Researcher: The target is the toxin CcdB from Alphaproteobacteria: MARFDVYRLAGRGEARFVLDVQADLLDALGTRVVVPLLPQGTAPKPAKRLNPVFMVDDCPFVMITQFMAAVPDRDLKKIIASLSLCQDEITQALDLLLTGF

The starting binder is this nanobody: EVQLVESGGGLVQAGGSLRLFCAASGFTGDYLWWSWLRQAPGKRREWVALIEKSGTTEYADSVKDRFTISRDNAKNTVSLQMNSLKPEDTAIYFCARFDAIYRSGSRSWHFYWGQGTQVTVSS

Predicted starting complex, target first:
């Protein structure tokens, strides 16, 4: 598992993708900090910098940055994609949420 | 078992009104928002309105000032009042919930939607 990997969480419902935003250095904590990704058509209008939109499986998904939470490592099994090429937009959203800048 | 059951759909003339209802059962998590989505024939599903746990509401531009979402937390229901209906509002309307589940120090997010209810607006 690595920062910017996208996982499908187990369970019922659709589009339960999460984006790993935790630093790779911190891979021994037993948990990862993740942010939900929702299909653009099912999420409200994204706030520009806070809720960037990324393509996952050729469909647009909205990063719902304000709903970040920790999940156990055991829940992060099925990798769907990597958003490492989008790291600048992801980092800007996290900075806005956490620092206001 | 988790269920979302929509009701109140039907046929209405343009300019008319309908009120949709959604009842939730079997949920073990707390919701972050309730929403209504719709899907017109041959089109992608789109969100219409939502209400957050805080009570804050948001609407798609196409329905703003015509539709009102409200909830009854005691009955575990959400409703959508649709006024000044237009033929382009014809669609299957889905109730949906975005939930957070916290169990044994673990949190997950689940997005659920029901089977839908048909709304047809004749011109």

None of these binders has been made or tested, so structures and binding effects alike are predictions.

True or false: Phe98Tyr, in the binder's CDR3, costs it some binding.

Modeller: False; it is predicted to gain binding. Phe98, numbered sequentially along the chain, rests against the target's Pro36, Leu38 and Phe67. Tyrosine keeps an aromatic ring on Leu38 and Phe67 but leaves Pro36, while binder Trp109 picks up target Leu9. The added hydroxyl shows no hydrogen bond to the target, so the gain may reflect a subtle shift in packing. Tyr98 is carried forward.

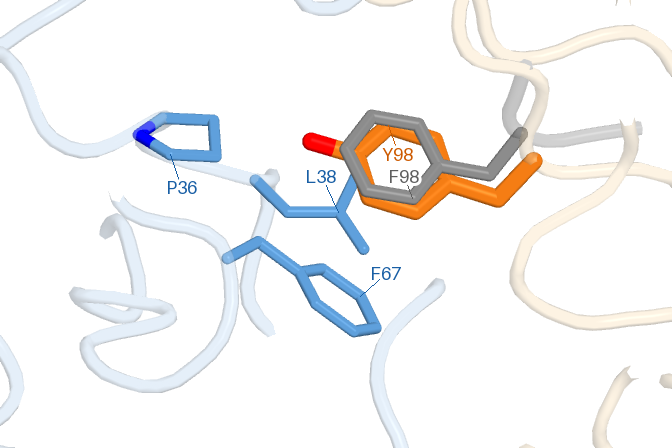
Phe98Tyr, with the old side chain gray, the new one orange, and target Pro36, Leu38 and Phe67 blue. The close-ups each come from a single predicted structure, whose polar contacts are dashed; the discussion ignores those that don't recur across predictions.

Researcher: Does Trp33Phe, in CDR1, leave binding intact?

Modeller: No, it impairs predicted binding. Tryptophan spreads across a hydrophobic patch formed by target Leu38, Pro44, Ile64 and Phe67. A smaller ring may cover too little of it in this particular design, but the mutant has no reliable pose to confirm that. Trp33 stays in the best design so far.

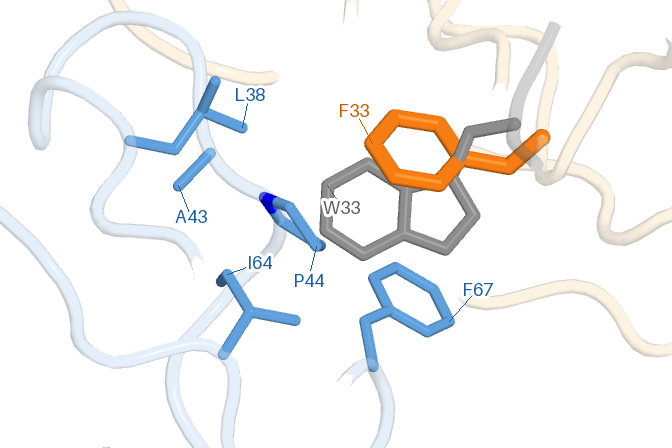
Trp33Phe beside target Leu38, Ala43, Pro44, Ile64 and Phe67.

Researcher: Could Leu50Trp in CDR2, with Ser106Tyr and His110Trp in CDR3, give the binder a tighter hold?

Modeller: No, the modelled hold is far looser. Beforehand, Leu50 touches target Pro44, Ser106 hydrogen-bonds to target Asp75, and His110 lies against target Arg16. Every replacement adds bulk, so crowding is plausible, but the mutant cannot be placed with confidence and this result singles out none of them. All are dropped.

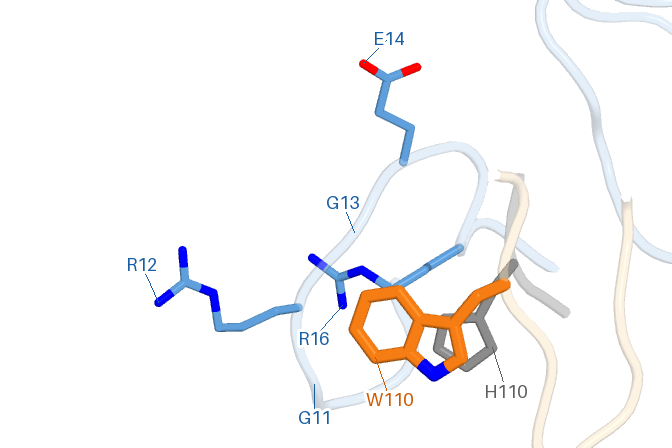
His110Trp laid onto the earlier design's pose, near target Arg12, Glu14 and Arg16.

Researcher: Does His110Asp reduce how well the binder holds on?

Modeller: No, the predicted hold is about the same. Histidine's packing against target Arg16 gives way to a salt bridge, and binder Trp33 loses touch with target Ile64. Opposite charges suit each other, but pairing them means shedding water, which may cancel the benefit. The replacement is not adopted here.

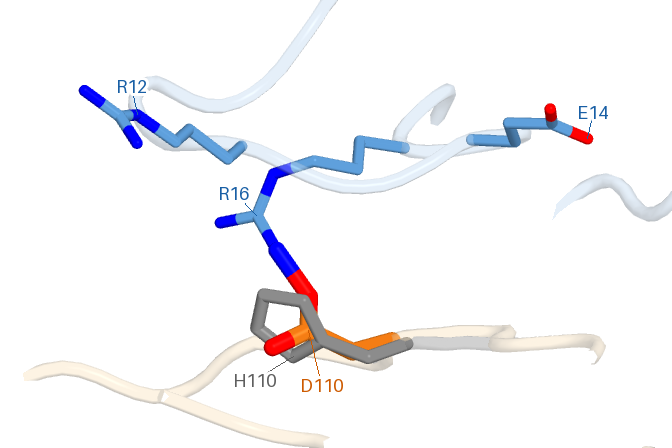
His110Asp with target Arg12, Glu14 and Arg16.

Researcher: With Leu32Arg in CDR1, plus Arg107Leu and Phe111Gln in CDR3, is the binder worse than the best design so far?

Modeller: Yes, it is expected to bind far worse. Binder Leu32, Arg107 and Phe111 sit against target Phe67, Ala69 and Thr42, respectively, and no dependable arrangement emerges for their replacements. Putting a charge beside Phe67 or losing a nonpolar side chain over Thr42 could each hurt, though the effects cannot be separated. None is kept.

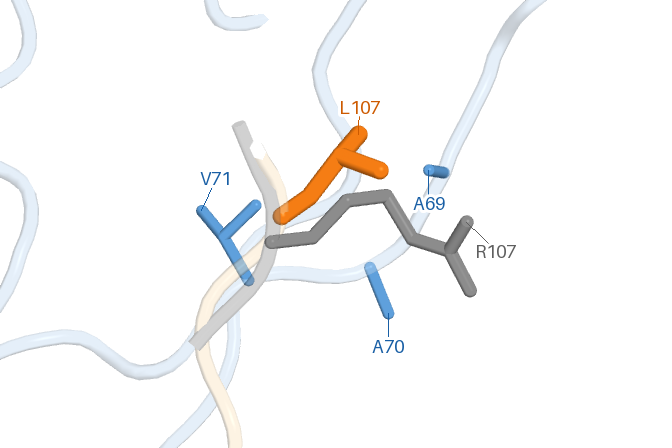
Arg107Leu near target Ala69, Ala70 and Val71.

Researcher: What's the binding verdict on Leu50Trp alone?

Modeller: Unfavorable: much weaker predicted binding. Leucine fits against target Pro44, whereas the tryptophan mutant finds no convincing pose. The likely reading is that a large, rigid double ring has no room there. This replacement alone could account for the loss seen when it comes with Ser106Tyr and His110Trp, although that does not show those to be harmless. It is discarded.

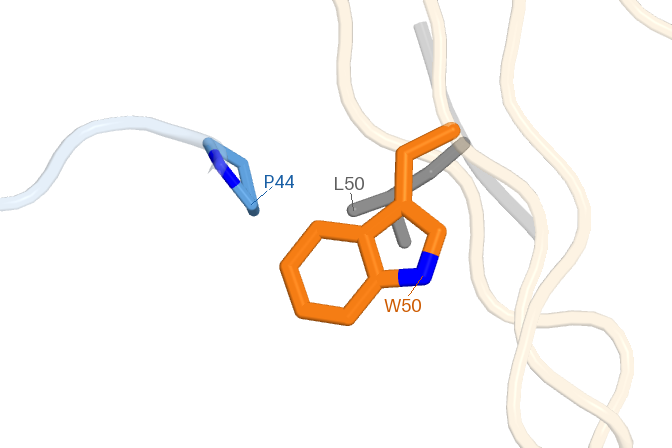
Leu50Trp beside target Pro44.

Researcher: True or false: Leu50Val and Thr57Leu in CDR2, together with His110Asp, cost the binder some binding.

Modeller: False; computed binding improves. The smaller Val50 still reaches target Pro44, Asp110 again forms a salt bridge with target Arg16, and binder position 57 has no lasting target contact with either side chain. Since His110Asp alone changes little, the gain probably needs at least one of the CDR2 replacements, perhaps through an easier fit for valine. All three enter the best design so far.

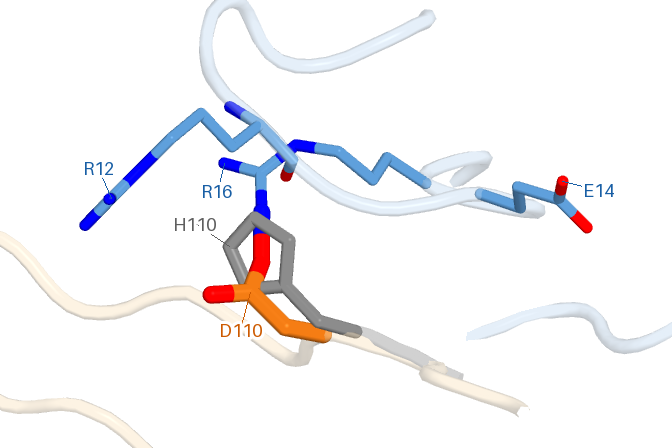
His110Asp in the combined mutant, with target Arg12, Glu14 and Arg16.

Researcher: Does Arg107Val, in CDR3, leave binding intact?

Modeller: Yes, it is essentially untouched in the prediction. Arginine leans on target Ala69, while valine only grazes target Leu9, Ala69, Ala70 and Val71. Binder Ser106 also settles against target Pro72. The positive charge seems dispensable beside this nonpolar stretch, but with no clear gain, Arg107 stays.

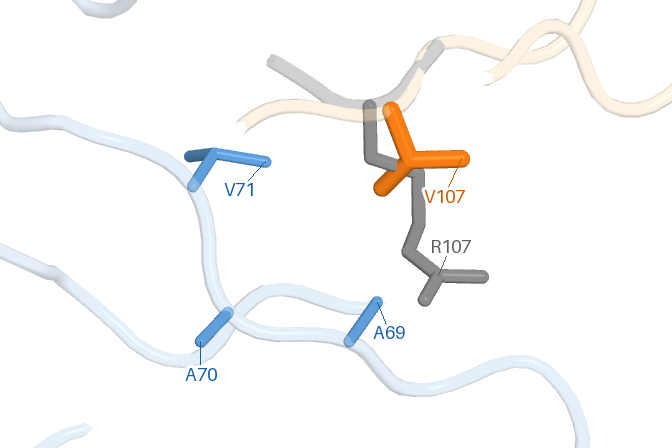
Arg107Val alongside target Ala69, Ala70 and Val71.

Researcher: Could Trp33Phe in CDR1, Glu58Asp in CDR2 and Phe111Met in CDR3 together tighten the hold?

Modeller: Yes, a tighter hold is predicted. Glu58 has no steady partner on the target, but the shorter Asp58 makes a salt bridge with target Lys45. Flexible Met111 keeps target Thr42 and adds Leu38, and the binder's framework Trp113 also reaches Thr42. Phe33 retains target Leu38, Pro44 and Phe67 while giving up Ala43 and Ile64.

Trp33Phe is unfavorable alone in an earlier design, so either its effect depends on its surroundings or the other replacements outweigh it. The three are carried forward and share the credit.

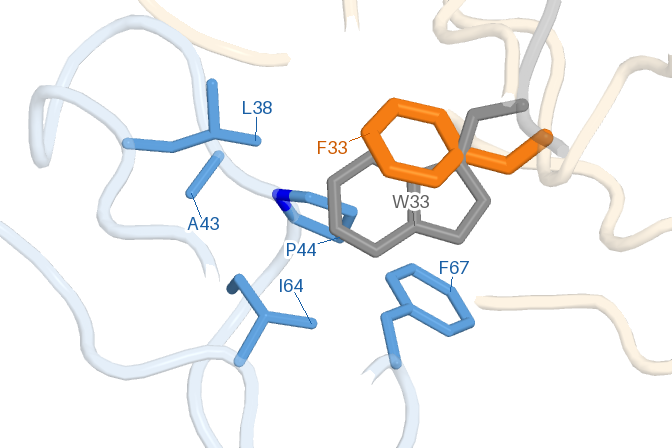
Trp33Phe in the combined mutant, with target Leu38, Ala43, Pro44, Ile64 and Phe67.

Researcher: Does Leu32Tyr in CDR1, with Tyr98Leu and Gly105Gln in CDR3, reduce the binder's hold?

Modeller: Yes, the expected hold is greatly reduced. Leu32 and Tyr98 both meet target Phe67, Tyr98 also covers target Leu38, and Gly105 skims target Pro72 and Arg74. Where the mutant sits is uncertain. Losing the ring at 98 or adding bulk at 32 or 105 might be responsible. The set is rejected.

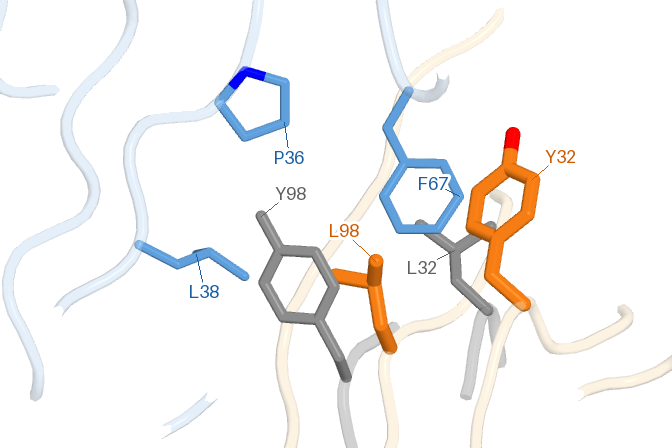
Tyr98Leu and Leu32Tyr with target Pro36, Leu38 and Phe67.

Researcher: After Glu52Tyr, in CDR2, is the binder worse than the best design so far?

Modeller: No, it is predicted to bind better. Glutamate makes no consistent target contact, whereas tyrosine lies against target Phe67, joining binder Leu32, Phe33 and Tyr98. An aromatic ring is a more natural neighbor for phenylalanine than a carboxylate, so the added packing probably explains the gain. Tyr52 is kept.

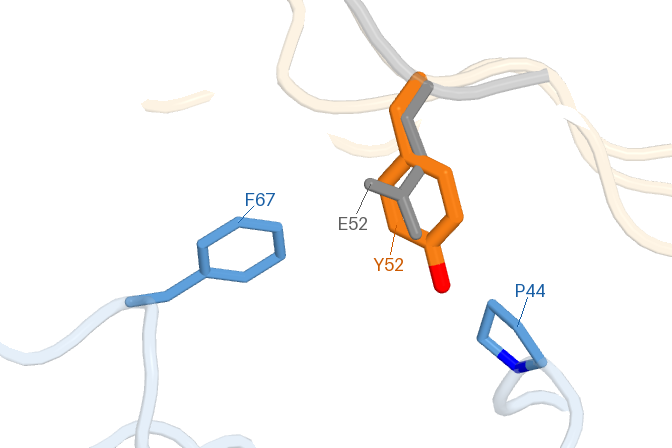
Glu52Tyr near target Pro44 and Phe67.

Researcher: What's the verdict on Phe33Leu, Asp58Tyr and Tyr98Ile, one in each CDR?

Modeller: Unfavorable: far weaker modelled binding. The mutant removes the rings at 33 and 98 that rest on target Leu38 and Phe67, along with the charge that pairs with target Lys45. It yields no trustworthy pose, and any of those losses could matter. The best design so far is unchanged.

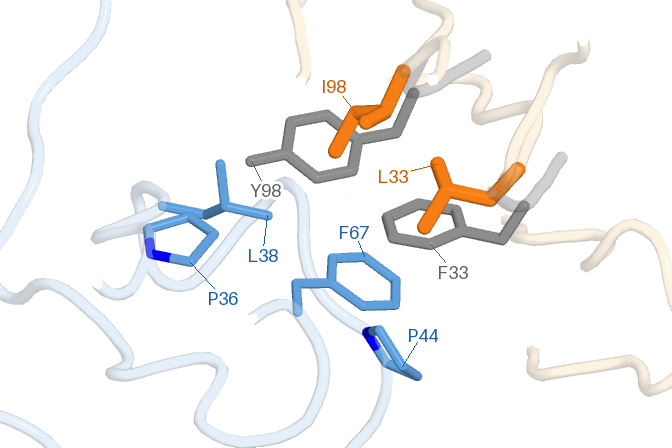
Phe33Leu and Tyr98Ile with target Pro36, Leu38, Pro44 and Phe67.

Researcher: True or false: Asp58Trp alone costs the binder some binding.

Modeller: True, and the predicted loss is large. Tryptophan cannot reproduce this CDR2 residue's salt bridge with target Lys45, and the mutant's placement is unresolved. Earlier designs manage with a glutamate that lacks the bridge, so bulk may matter as well as the lost charge. Asp58 stays.

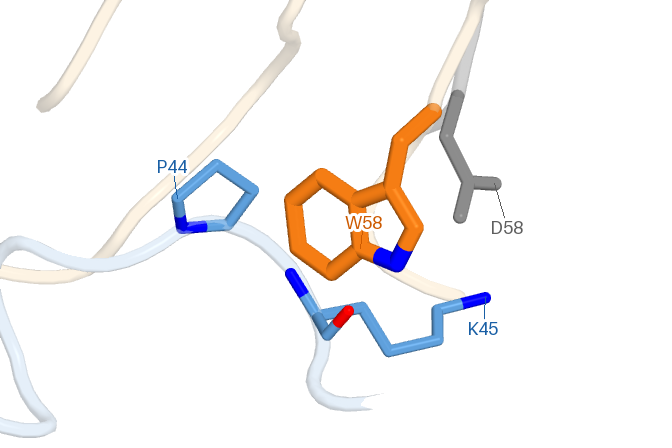
Asp58Trp laid onto the earlier design's pose, beside target Pro44 and Lys45.

Researcher: Does Arg107Val leave binding intact in the design as it now stands?

Modeller: Yes, computed binding is again about the same. Arginine's contact with target Ala69 becomes a light brush with target Leu9 and Ala69 through Val71. Binder Ser106 gains target Pro72, while binder Trp113 loses its packing against target Glu14. Similar outcomes in different backgrounds suggest real latitude here, and Arg107 is retained.

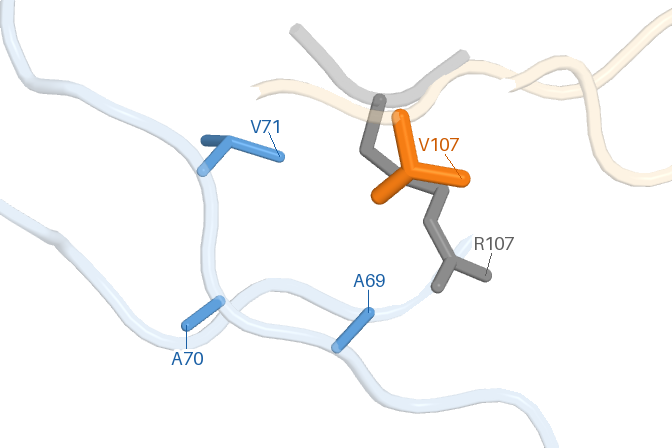
Arg107Val in this background, with target Ala69, Ala70 and Val71.

Researcher: Could Ser104Gly, in CDR3, give a tighter hold?

Modeller: No, the predicted hold stays similar. Both serine and glycine hydrogen-bond to target Arg74 through the backbone, which probably explains why removing the side chain matters little. Binder Trp113 again loses its packing on target Glu14 without evident cost. Ser104 stays.

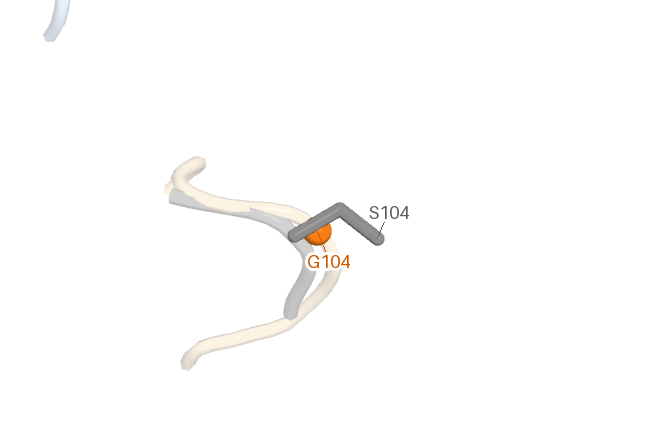
Ser104Gly, with no target residue close enough to be drawn.

Researcher: Do Tyr52Phe and Tyr59Val in CDR2, with Gly105Leu in CDR3, reduce the binder's hold?

Modeller: Yes, the modelled hold falls sharply. Phe52 keeps target Phe67 and adds Pro44, but Val59 lacks Tyr59's backbone hydrogen bond to target Lys45, and binder Asp58 loses its salt bridge to that lysine. Gly105 grazes target Pro72 and Arg74, whereas Leu105 grazes only Pro72. Binder Ser104's bond to Arg74 disappears, as does Trp113's packing on target Glu14.

In return, binder Ser106 meets Pro72 and binder Trp109 gains a backbone hydrogen bond to target Arg16. The lost polar contacts plausibly outweigh these gains, though no single replacement can be blamed. None is kept.

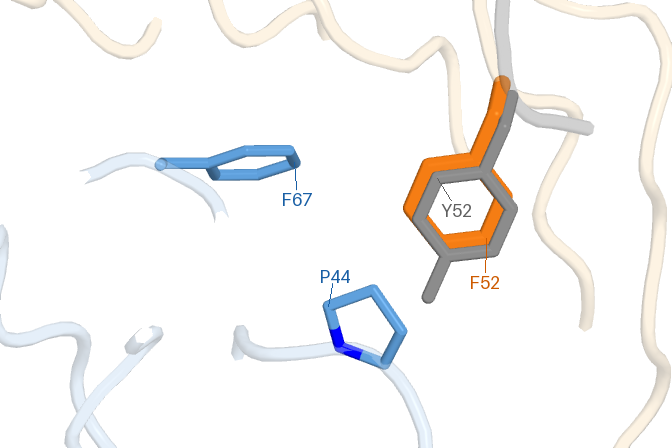
Tyr52Phe beside target Pro44 and Phe67.

Researcher: Which design comes out best overall?

Modeller: The one carrying Trp33Phe, Leu50Val, Glu52Tyr, Thr57Leu, Glu58Asp, Phe98Tyr, His110Asp and Phe111Met. It is predicted to bind far better than the starting nanobody, with a confidently modelled interface.

Its sequence is: EVQLVESGGGLVQAGGSLRLFCAASGFTGDYLFWSWLRQAPGKRREWVAVIYKSGTLDYADSVKDRFTISRDNAKNTVSLQMNSLKPEDTAIYFCARYDAIYRSGSRSWDMYWGQGTQVTVSS

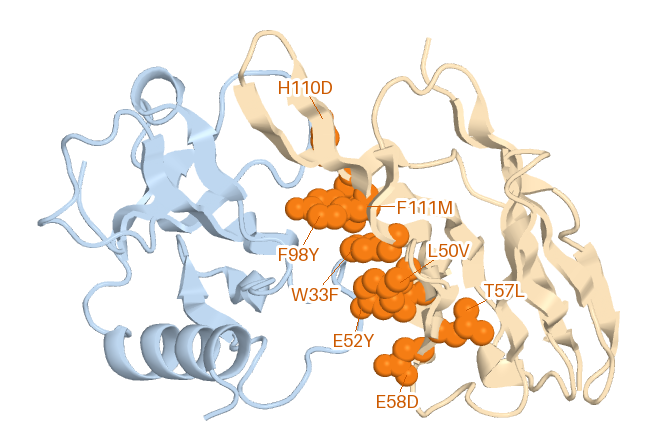
The whole final complex, with the target pale blue, the binder pale orange, and side chains that differ from the start as orange spheres.

Researcher: What does this target want from a binder?

Modeller: The predictions favor a hydrophobic, largely aromatic cover for target Leu38, Pro44 and Phe67, supplied by binder Leu32, Phe33, Tyr52 and Tyr98. Only the tyrosines at 52 and 98 have gains isolated by single replacements. Nearby, a compact aliphatic residue suits binder position 50, and nonpolar Met111 spans target Leu38 and Thr42. Binder Trp47 lines the target loop from Gly41 to Lys45, and binder Trp109 covers a patch including target Val18, Val34 and Pro36, though neither tryptophan is varied.

Around that core, the predictions favor polar partners for the target's basic residues. Target Lys45 takes binder Asp58, Asp61 and a backbone bond from Tyr59, while target Arg74 takes a backbone bond from binder position 104. Binder Asp110 pairs with target Arg16, although that bridge alone brings no clear gain. Valine at binder position 107 and glycine at 104 appear tolerated.

The predictions argue against tryptophan at binder positions 50 and 58. Less certainly, because the evidence comes from combined replacements, they also argue against removing the rings at 33 and 98, putting charge or bulk at 32, enlarging Gly105, and disturbing the contacts around target Lys45.